# An antibody Fv against a Roseiflexus anti-sigma factor

## The starting interface

The target is a putative anti-sigma regulatory factor, a serine/threonine protein kinase from Roseiflexus, possibly represented by just one domain. All structures and binding changes here come from computer prediction, not from the lab.

Target sequence: MHTFMPDTQHIHVASGYDVVLVRQHVRQMARESGFTLPLQARMTAVVSEIARMALDHHWNADFTFRRITHRGYNEIEVLCRSDCMRRDQESVAGLLHDVQALIGDGTLVVNQHIGQLTIRFHA

Starting antibody Fv: VH: QVQLLQSGAELVRPGASVTLSCKASGYTFTDYHIHWVKQTPVRGLDWIGAFSPKLGVAASNQKVKGRAILTADKSSSTAYMELRSLTSEDSAVYYCTRTNPFDYNPVWGTGTTVTVSS VL: DVLMTQTPLSLPVSLGGQASISCRSSQSFLGGNRYKLLEWYLQKPGQSPKLLIYKLSNRASGVPDRFSGSGSGTDFTLKISRVETEDLGVYYCFQRGYDYPTFGGGTKLEIK

Binder residues are marked HC (heavy chain) or LC (light chain) and numbered sequentially along each chain. Unmarked residues belong to the target.

HC CDR-H2 lies across the strand at Gln9 to Ile11 and the helical residues Val20, Leu21 and His25, while CDR-H3 meets His12 and Ala14. LC CDR-L3 contacts Ser15, Gly16, Tyr17, Val20 and Arg23, and CDR-L1 reaches Leu55, Asp56 and His58.

## The loops around the Tyr17 helix

Does LC Tyr35Ala + Arg96Asp + Asp99Glu leave the design binding better or worse than the start? Far worse, by prediction, with no reliable placement on the target. In CDR-L3, LC Arg96 had hydrogen-bonded to Ser15 and Gly16, and LC Asp99 had paired with Arg23. LC Tyr35 had no steady contact. Charge reversal at LC 96 may be responsible, but it is not tested alone.

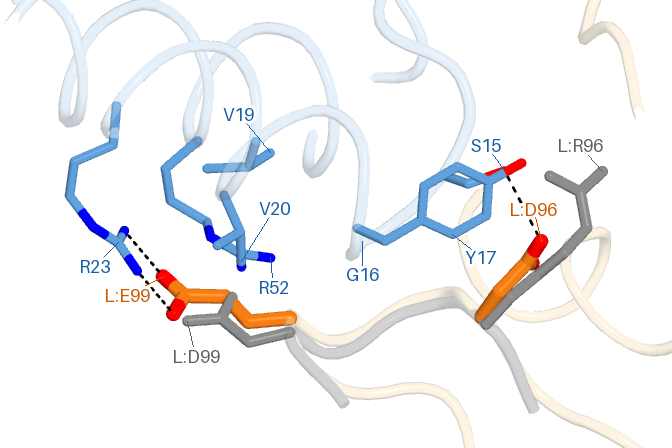
LC Asp99Glu and Arg96Asp near the target's Ser15, Gly16, Val20 and Arg23, with old side chains gray, new ones orange and target residues blue. Throughout, dashed lines are the polar contacts of just the one model drawn; the description keeps to bonds found in a majority of the models.

How does HC Val57Leu + LC Asn33Arg compare with the running best? It is predicted to underperform. HC Leu57 adds Gln24 to valine's contacts with Leu21 and His25, but LC Arg33 gives up the backbone hydrogen bond and packing against His58. Several contacts elsewhere also go, so either mutation could be the cause.

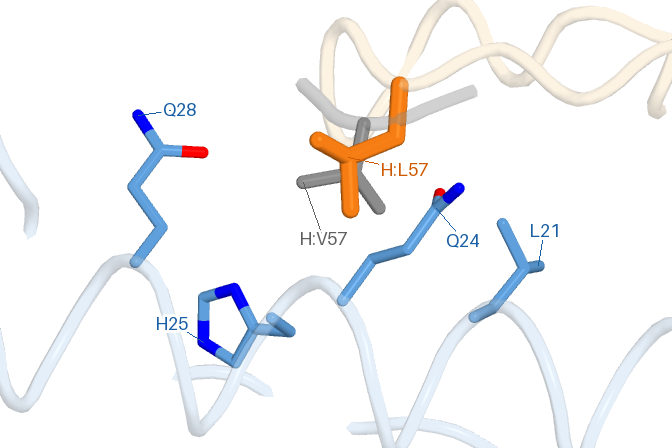
HC Val57Leu beside the target's Leu21, Gln24, His25 and Gln28.

Is it true that HC Phe102Tyr + LC Arg96Met would impair recognition? Yes, severely in the model, which finds no convincing pose. HC Phe102 had rested on His12. Tyrosine adds a hydroxyl there, while methionine removes the polar tip of LC Arg96 near Ser15. Their effects cannot be separated.

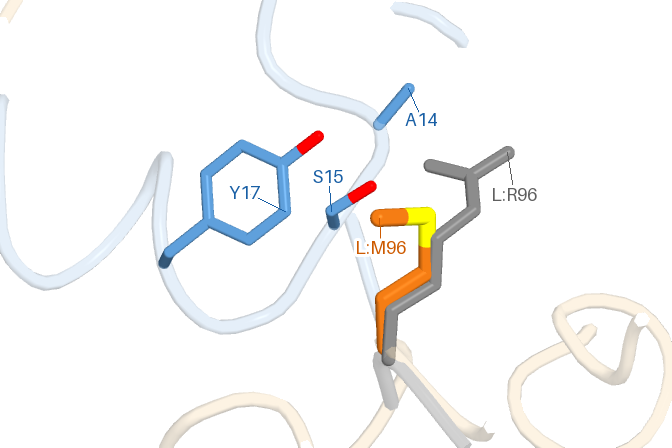
LC Arg96Met, laid onto the earlier design's pose, with the target's Ala14, Ser15 and Tyr17.

True or false: does HC Val57Ile + Pro101Tyr make a weaker binder? True, predicted binding is much weaker and the placement uncertain. HC Pro101 had packed against His12 and Ala14, and a large aromatic replacement could reshape CDR-H3. Isoleucine also adds bulk where HC Val57 met the helix.

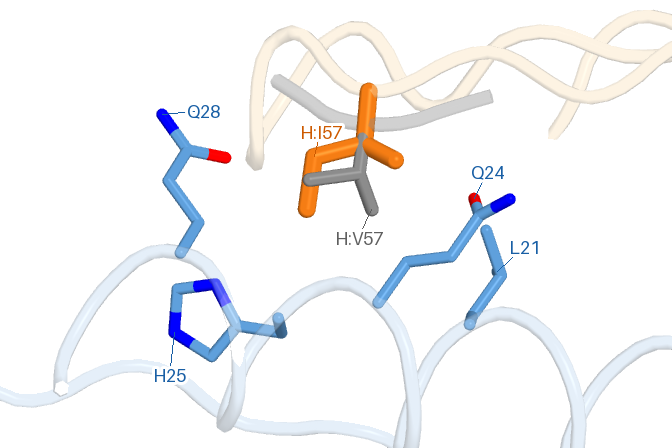
HC Val57Ile with the target's Leu21, Gln24, His25 and Gln28.

In which direction does HC Val57Ser move binding? Upward, the model predicts, and this mutant becomes the running best. Serine gives up packing on Leu21 but hydrogen-bonds to His25, while nearby HC Leu55 gains His10 and Phe65. A small polar side chain probably suits the histidine and lets CDR-H2 settle more snugly.

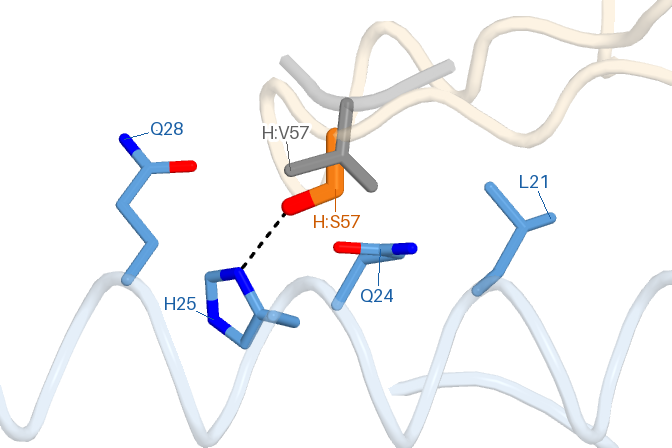
HC Val57Ser with the target's Leu21, Gln24, His25 and Gln28.

Is binding better or worse with HC Ser57Leu + Ala59Leu? It is computed to be far worse. The His25 hydrogen bond disappears, HC 59 trades Leu21 for Tyr17, and HC Leu55 loses His10 and Phe65. Two larger side chains may push the loop out of position.

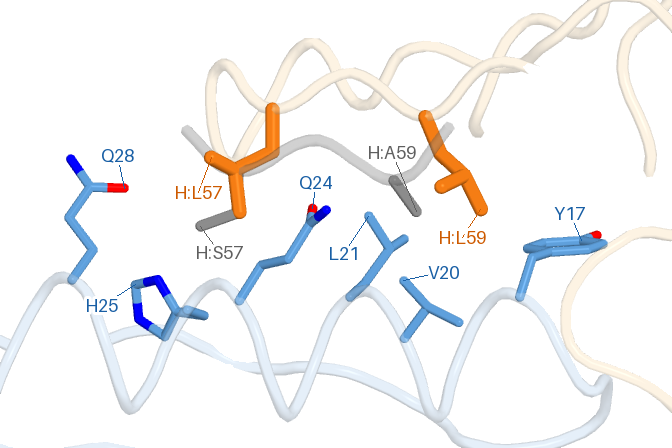
HC Ser57Leu and Ala59Leu along the target's Tyr17, Val20, Leu21, Gln24 and His25.

## The strand and the Ser15 loop

How does LC Leu37Ser + Arg96Val fare against the running best? It is predicted to fall far short, without a dependable pose. LC Leu37 only grazed the target, whereas LC Arg96 engaged Ser15, Gly16 and Tyr17. A branched, nonpolar valine might fit poorly beside that backbone, though the pair leaves this unresolved.

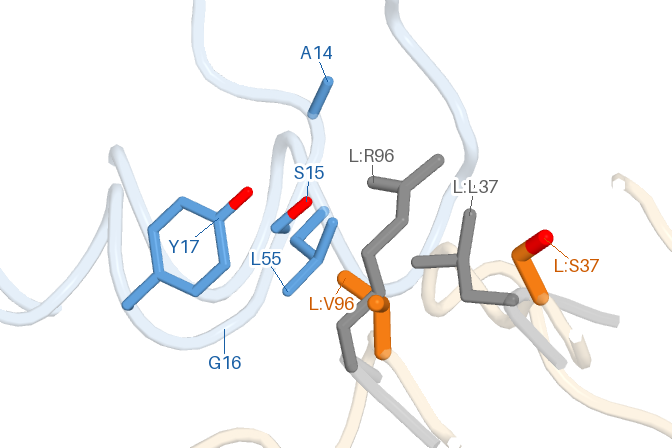
LC Arg96Val and Leu37Ser, laid onto the earlier design's pose, near the target's Ala14, Ser15, Tyr17 and Leu55.

Would HC Leu55Arg impair recognition? Yes, predicted recognition drops sharply and no clear pose emerges. The leucine had nestled among Gln9, His10, Ile11, His25 and Phe65. This partly hydrophobic niche between strand and helix likely cannot accommodate a long, charged side chain.

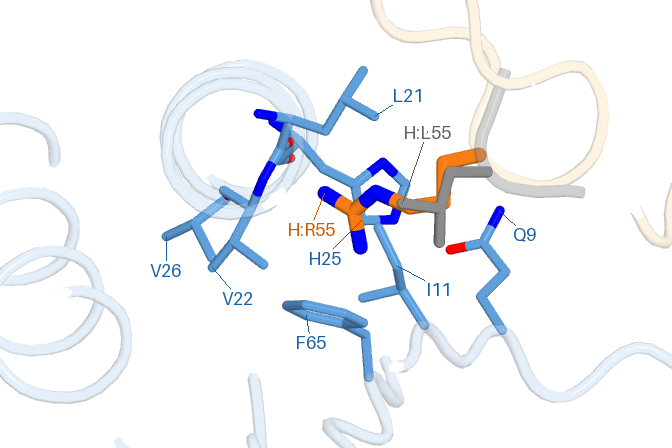
HC Leu55Arg, laid onto the earlier design's pose, among the target's Gln9, Ile11, Leu21, His25 and Phe65.

True or false: does LC Leu37Met weaken the binder? False, modelled binding barely shifts, and leucine stays. Methionine turns glancing contacts into packing on Ala14 and the target's Leu55, but LC Arg34 loses its own packing on that leucine. The gain and loss may cancel.

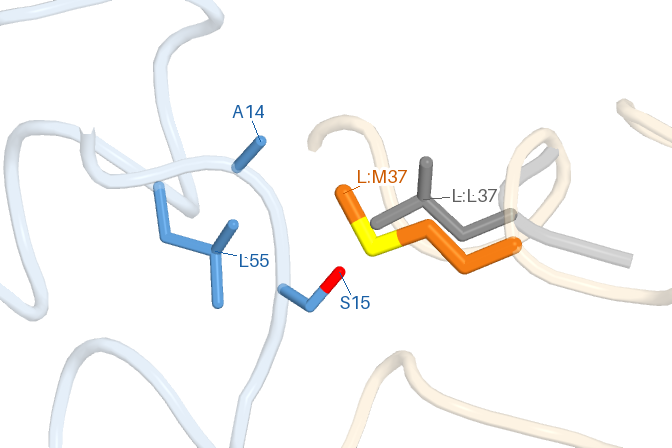
LC Leu37Met beside the target's Ala14, Ser15 and Leu55.

## Around Arg23 and His25

Which way does binding go with HC Ala50Ser + HC Gly56Asn + LC Asp99Thr? Downward, according to the prediction. HC Ser50 picks up Tyr17, and HC Asn56 skims Gln28 as glycine did. LC Thr99 still packs on Val20 but cannot form the salt bridge to Arg23, a plausible source of the decline.

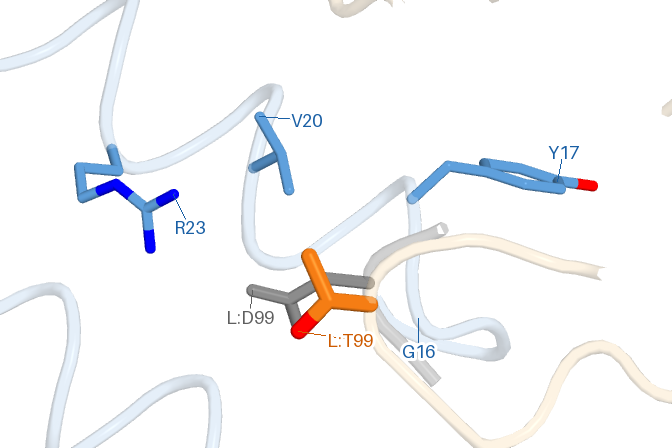
LC Asp99Thr with the target's Gly16, Tyr17, Val20 and Arg23.

Does LC Tyr35Glu + Asp99Glu bind better or worse than the running best? Better, by prediction, and both mutations are carried forward. LC Glu99 keeps the Arg23 salt bridge and Val20 contact, while LC 35 still has no steady partner. LC Tyr100 now meets Val20, HC His33 meets Leu21, and HC Ser57 switches its hydrogen bond from His25 to the Leu21 backbone. Glutamate's longer reach may ease the fit, but neither mutation can claim the gain alone.

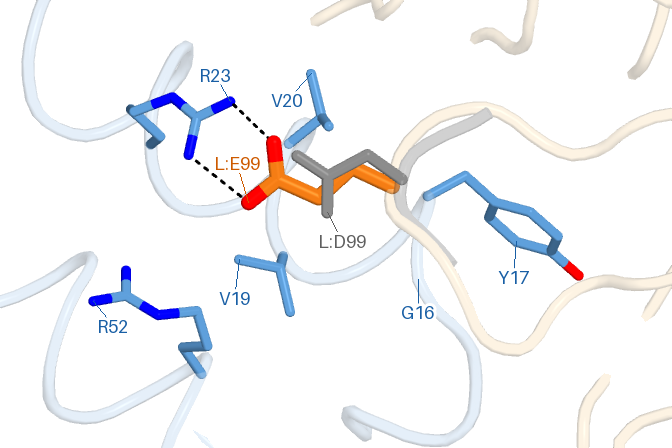
LC Asp99Glu with the target's Val19, Val20, Arg23 and Arg52.

How does the reversion HC Ser57Val compare with the running best? It is expected to underperform. Valine packs on Leu21, Gln24 and His25 but forfeits serine's hydrogen bond, and LC contacts with Tyr17 and Val20 slip away. This single change again suggests that a small hydrogen-bonding group serves better here than extra packing.

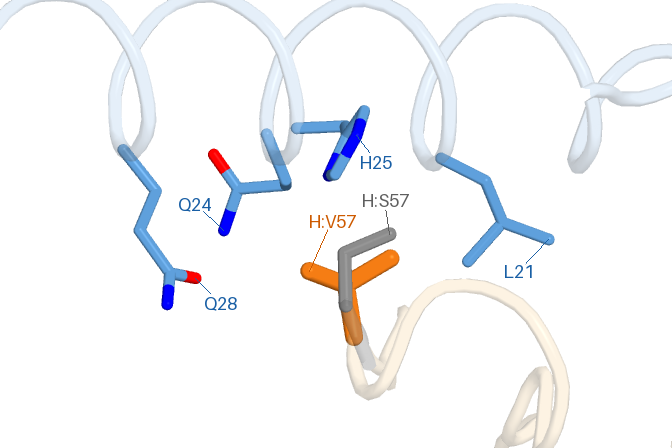
HC Ser57Val against the target's Leu21, Gln24, His25 and Gln28.

## CDR-H2 and the light-chain loops

Would HC Lys54Glu + LC Asn33Tyr + LC Arg96Ser impair recognition? No, predicted recognition improves, making this mutant the running best. HC Glu54 keeps the backbone bond to Gln9 and now hydrogen-bonds to the His10 backbone. LC Tyr33 packs on His58 without the former hydrogen bond, and HC Ser57 bonds to His25 again.

LC Ser96 loses Ser15 yet keeps Tyr17 and the backbone bond to Gly16. Arginine is therefore dispensable in this combination, perhaps because serine preserves the loop's shape. Which mutation drives the gain is unknown.

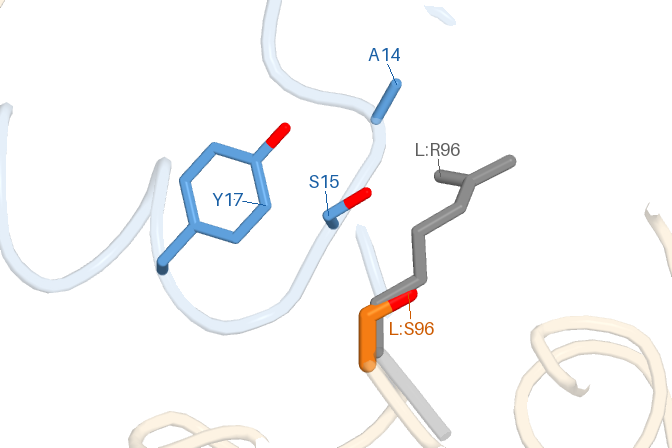
LC Arg96Ser with the target's Ala14, Ser15 and Tyr17.

True or false: does HC Gly56Asp + Ser57Val weaken binding? False, it is predicted to stay about level, and neither mutation is kept. Valine exchanges the His25 hydrogen bond for broader helix packing, while HC Asp56 only brushes Gln28. HC Leu55 loses Gln9, but LC Tyr33 gains a backbone bond to Asp56. The contacts do not clearly explain why valine is tolerated this time.

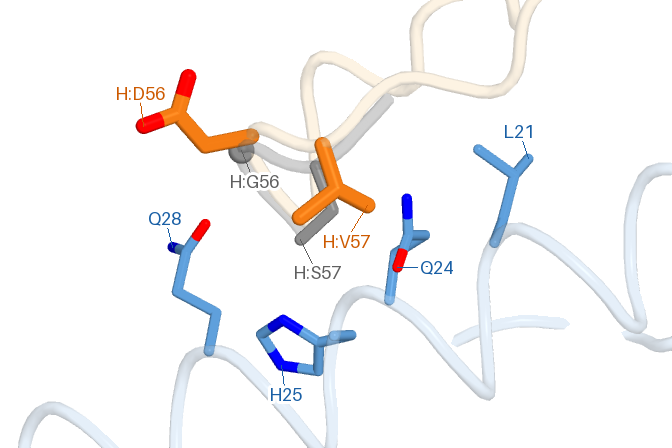
HC Ser57Val and Gly56Asp near the target's Leu21, Gln24, His25 and Gln28.

In which direction does HC Ser57Ile + LC Arg34Asp shift binding? Steeply downward, in the model. Isoleucine packs on Leu21 and His25 without a hydrogen bond, and HC His33 loses Ile11 and Leu21. LC Asp34 removes the salt bridge to Asp56 and may repel that acidic residue. Both changes could contribute.

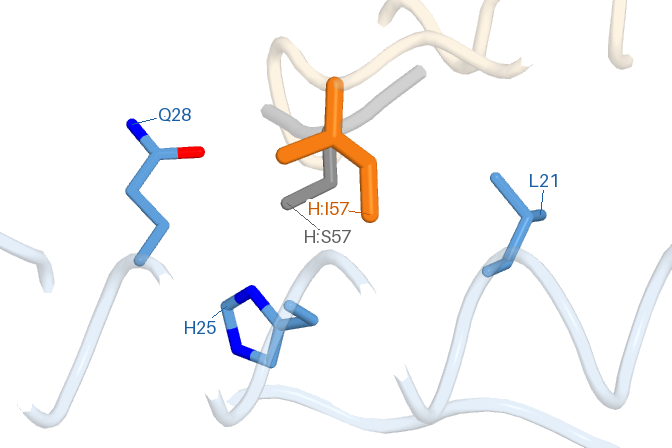
HC Ser57Ile with the target's Leu21, His25 and Gln28.

Is HC Leu55Phe + HC Phe102Ile + LC Tyr100Phe better or worse than the running best? Far worse, the prediction says, with no trustworthy pose. Phenylalanine may overfill the niche beside Ile11 and Phe65, while isoleucine removes the aromatic ring that lay on His12. LC Tyr100 had only skirted Val20, so the HC mutations are the likelier causes.

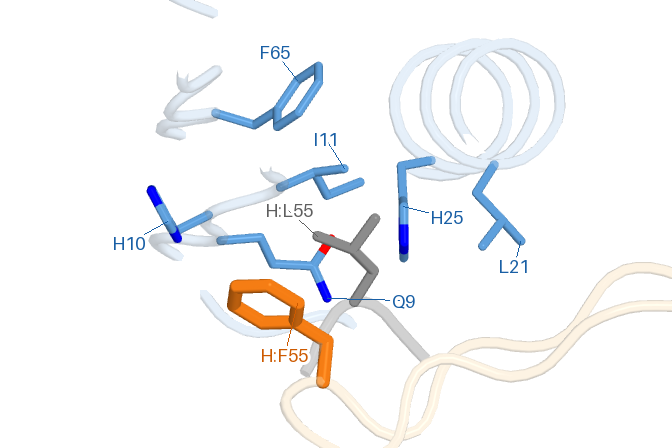
HC Leu55Phe among the target's Gln9, His10, Ile11, Leu21, His25 and Phe65.

## The whole interface

The best design overall carries HC Lys54Glu + Val57Ser and LC Asn33Tyr + Tyr35Glu + Arg96Ser + Asp99Glu. It is predicted to bind far better than the start, with a confidently modelled interface.

Final sequence: VH: QVQLLQSGAELVRPGASVTLSCKASGYTFTDYHIHWVKQTPVRGLDWIGAFSPELGSAASNQKVKGRAILTADKSSSTAYMELRSLTSEDSAVYYCTRTNPFDYNPVWGTGTTVTVSS VL: DVLMTQTPLSLPVSLGGQASISCRSSQSFLGGYREKLLEWYLQKPGQSPKLLIYKLSNRASGVPDRFSGSGSGTDFTLKISRVETEDLGVYYCFQSGYEYPTFGGGTKLEIK

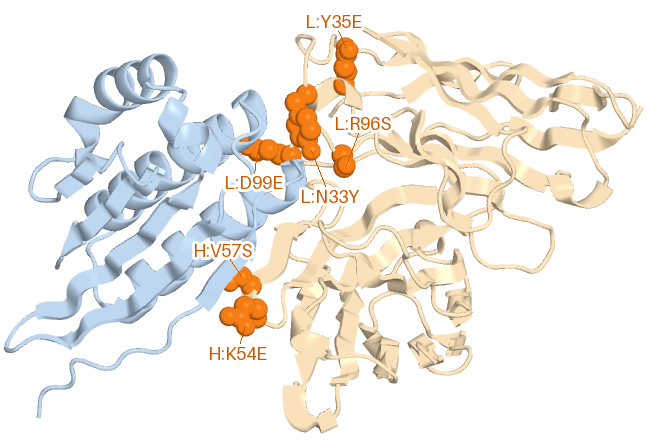
The whole final complex, with the target pale blue, the binder pale orange and side chains that differ from the start as orange spheres.

The predictions favor leucine at HC 55, in the niche by Ile11 and Phe65, and a small polar serine at HC 57 beside His25. These preferences have the most direct support, from single mutants. HC His33 and Ala59 cover Leu21, HC His35 and Trp47 and LC Pro101 surround Tyr17, and HC Pro101 and Phe102 rest on His12.

With less certainty, the predictions favor complementary charges: an acid at LC 99 for Arg23 and arginine at LC 34 for Asp56. At LC 96, serine or arginine maintains the backbone bond to Gly16.

They argue against arginine at HC 55 and, from combined mutants only, against added bulk at HC 55, 57, 59 or 101, breaking either salt bridge, and acidic or nonpolar replacements at LC 96.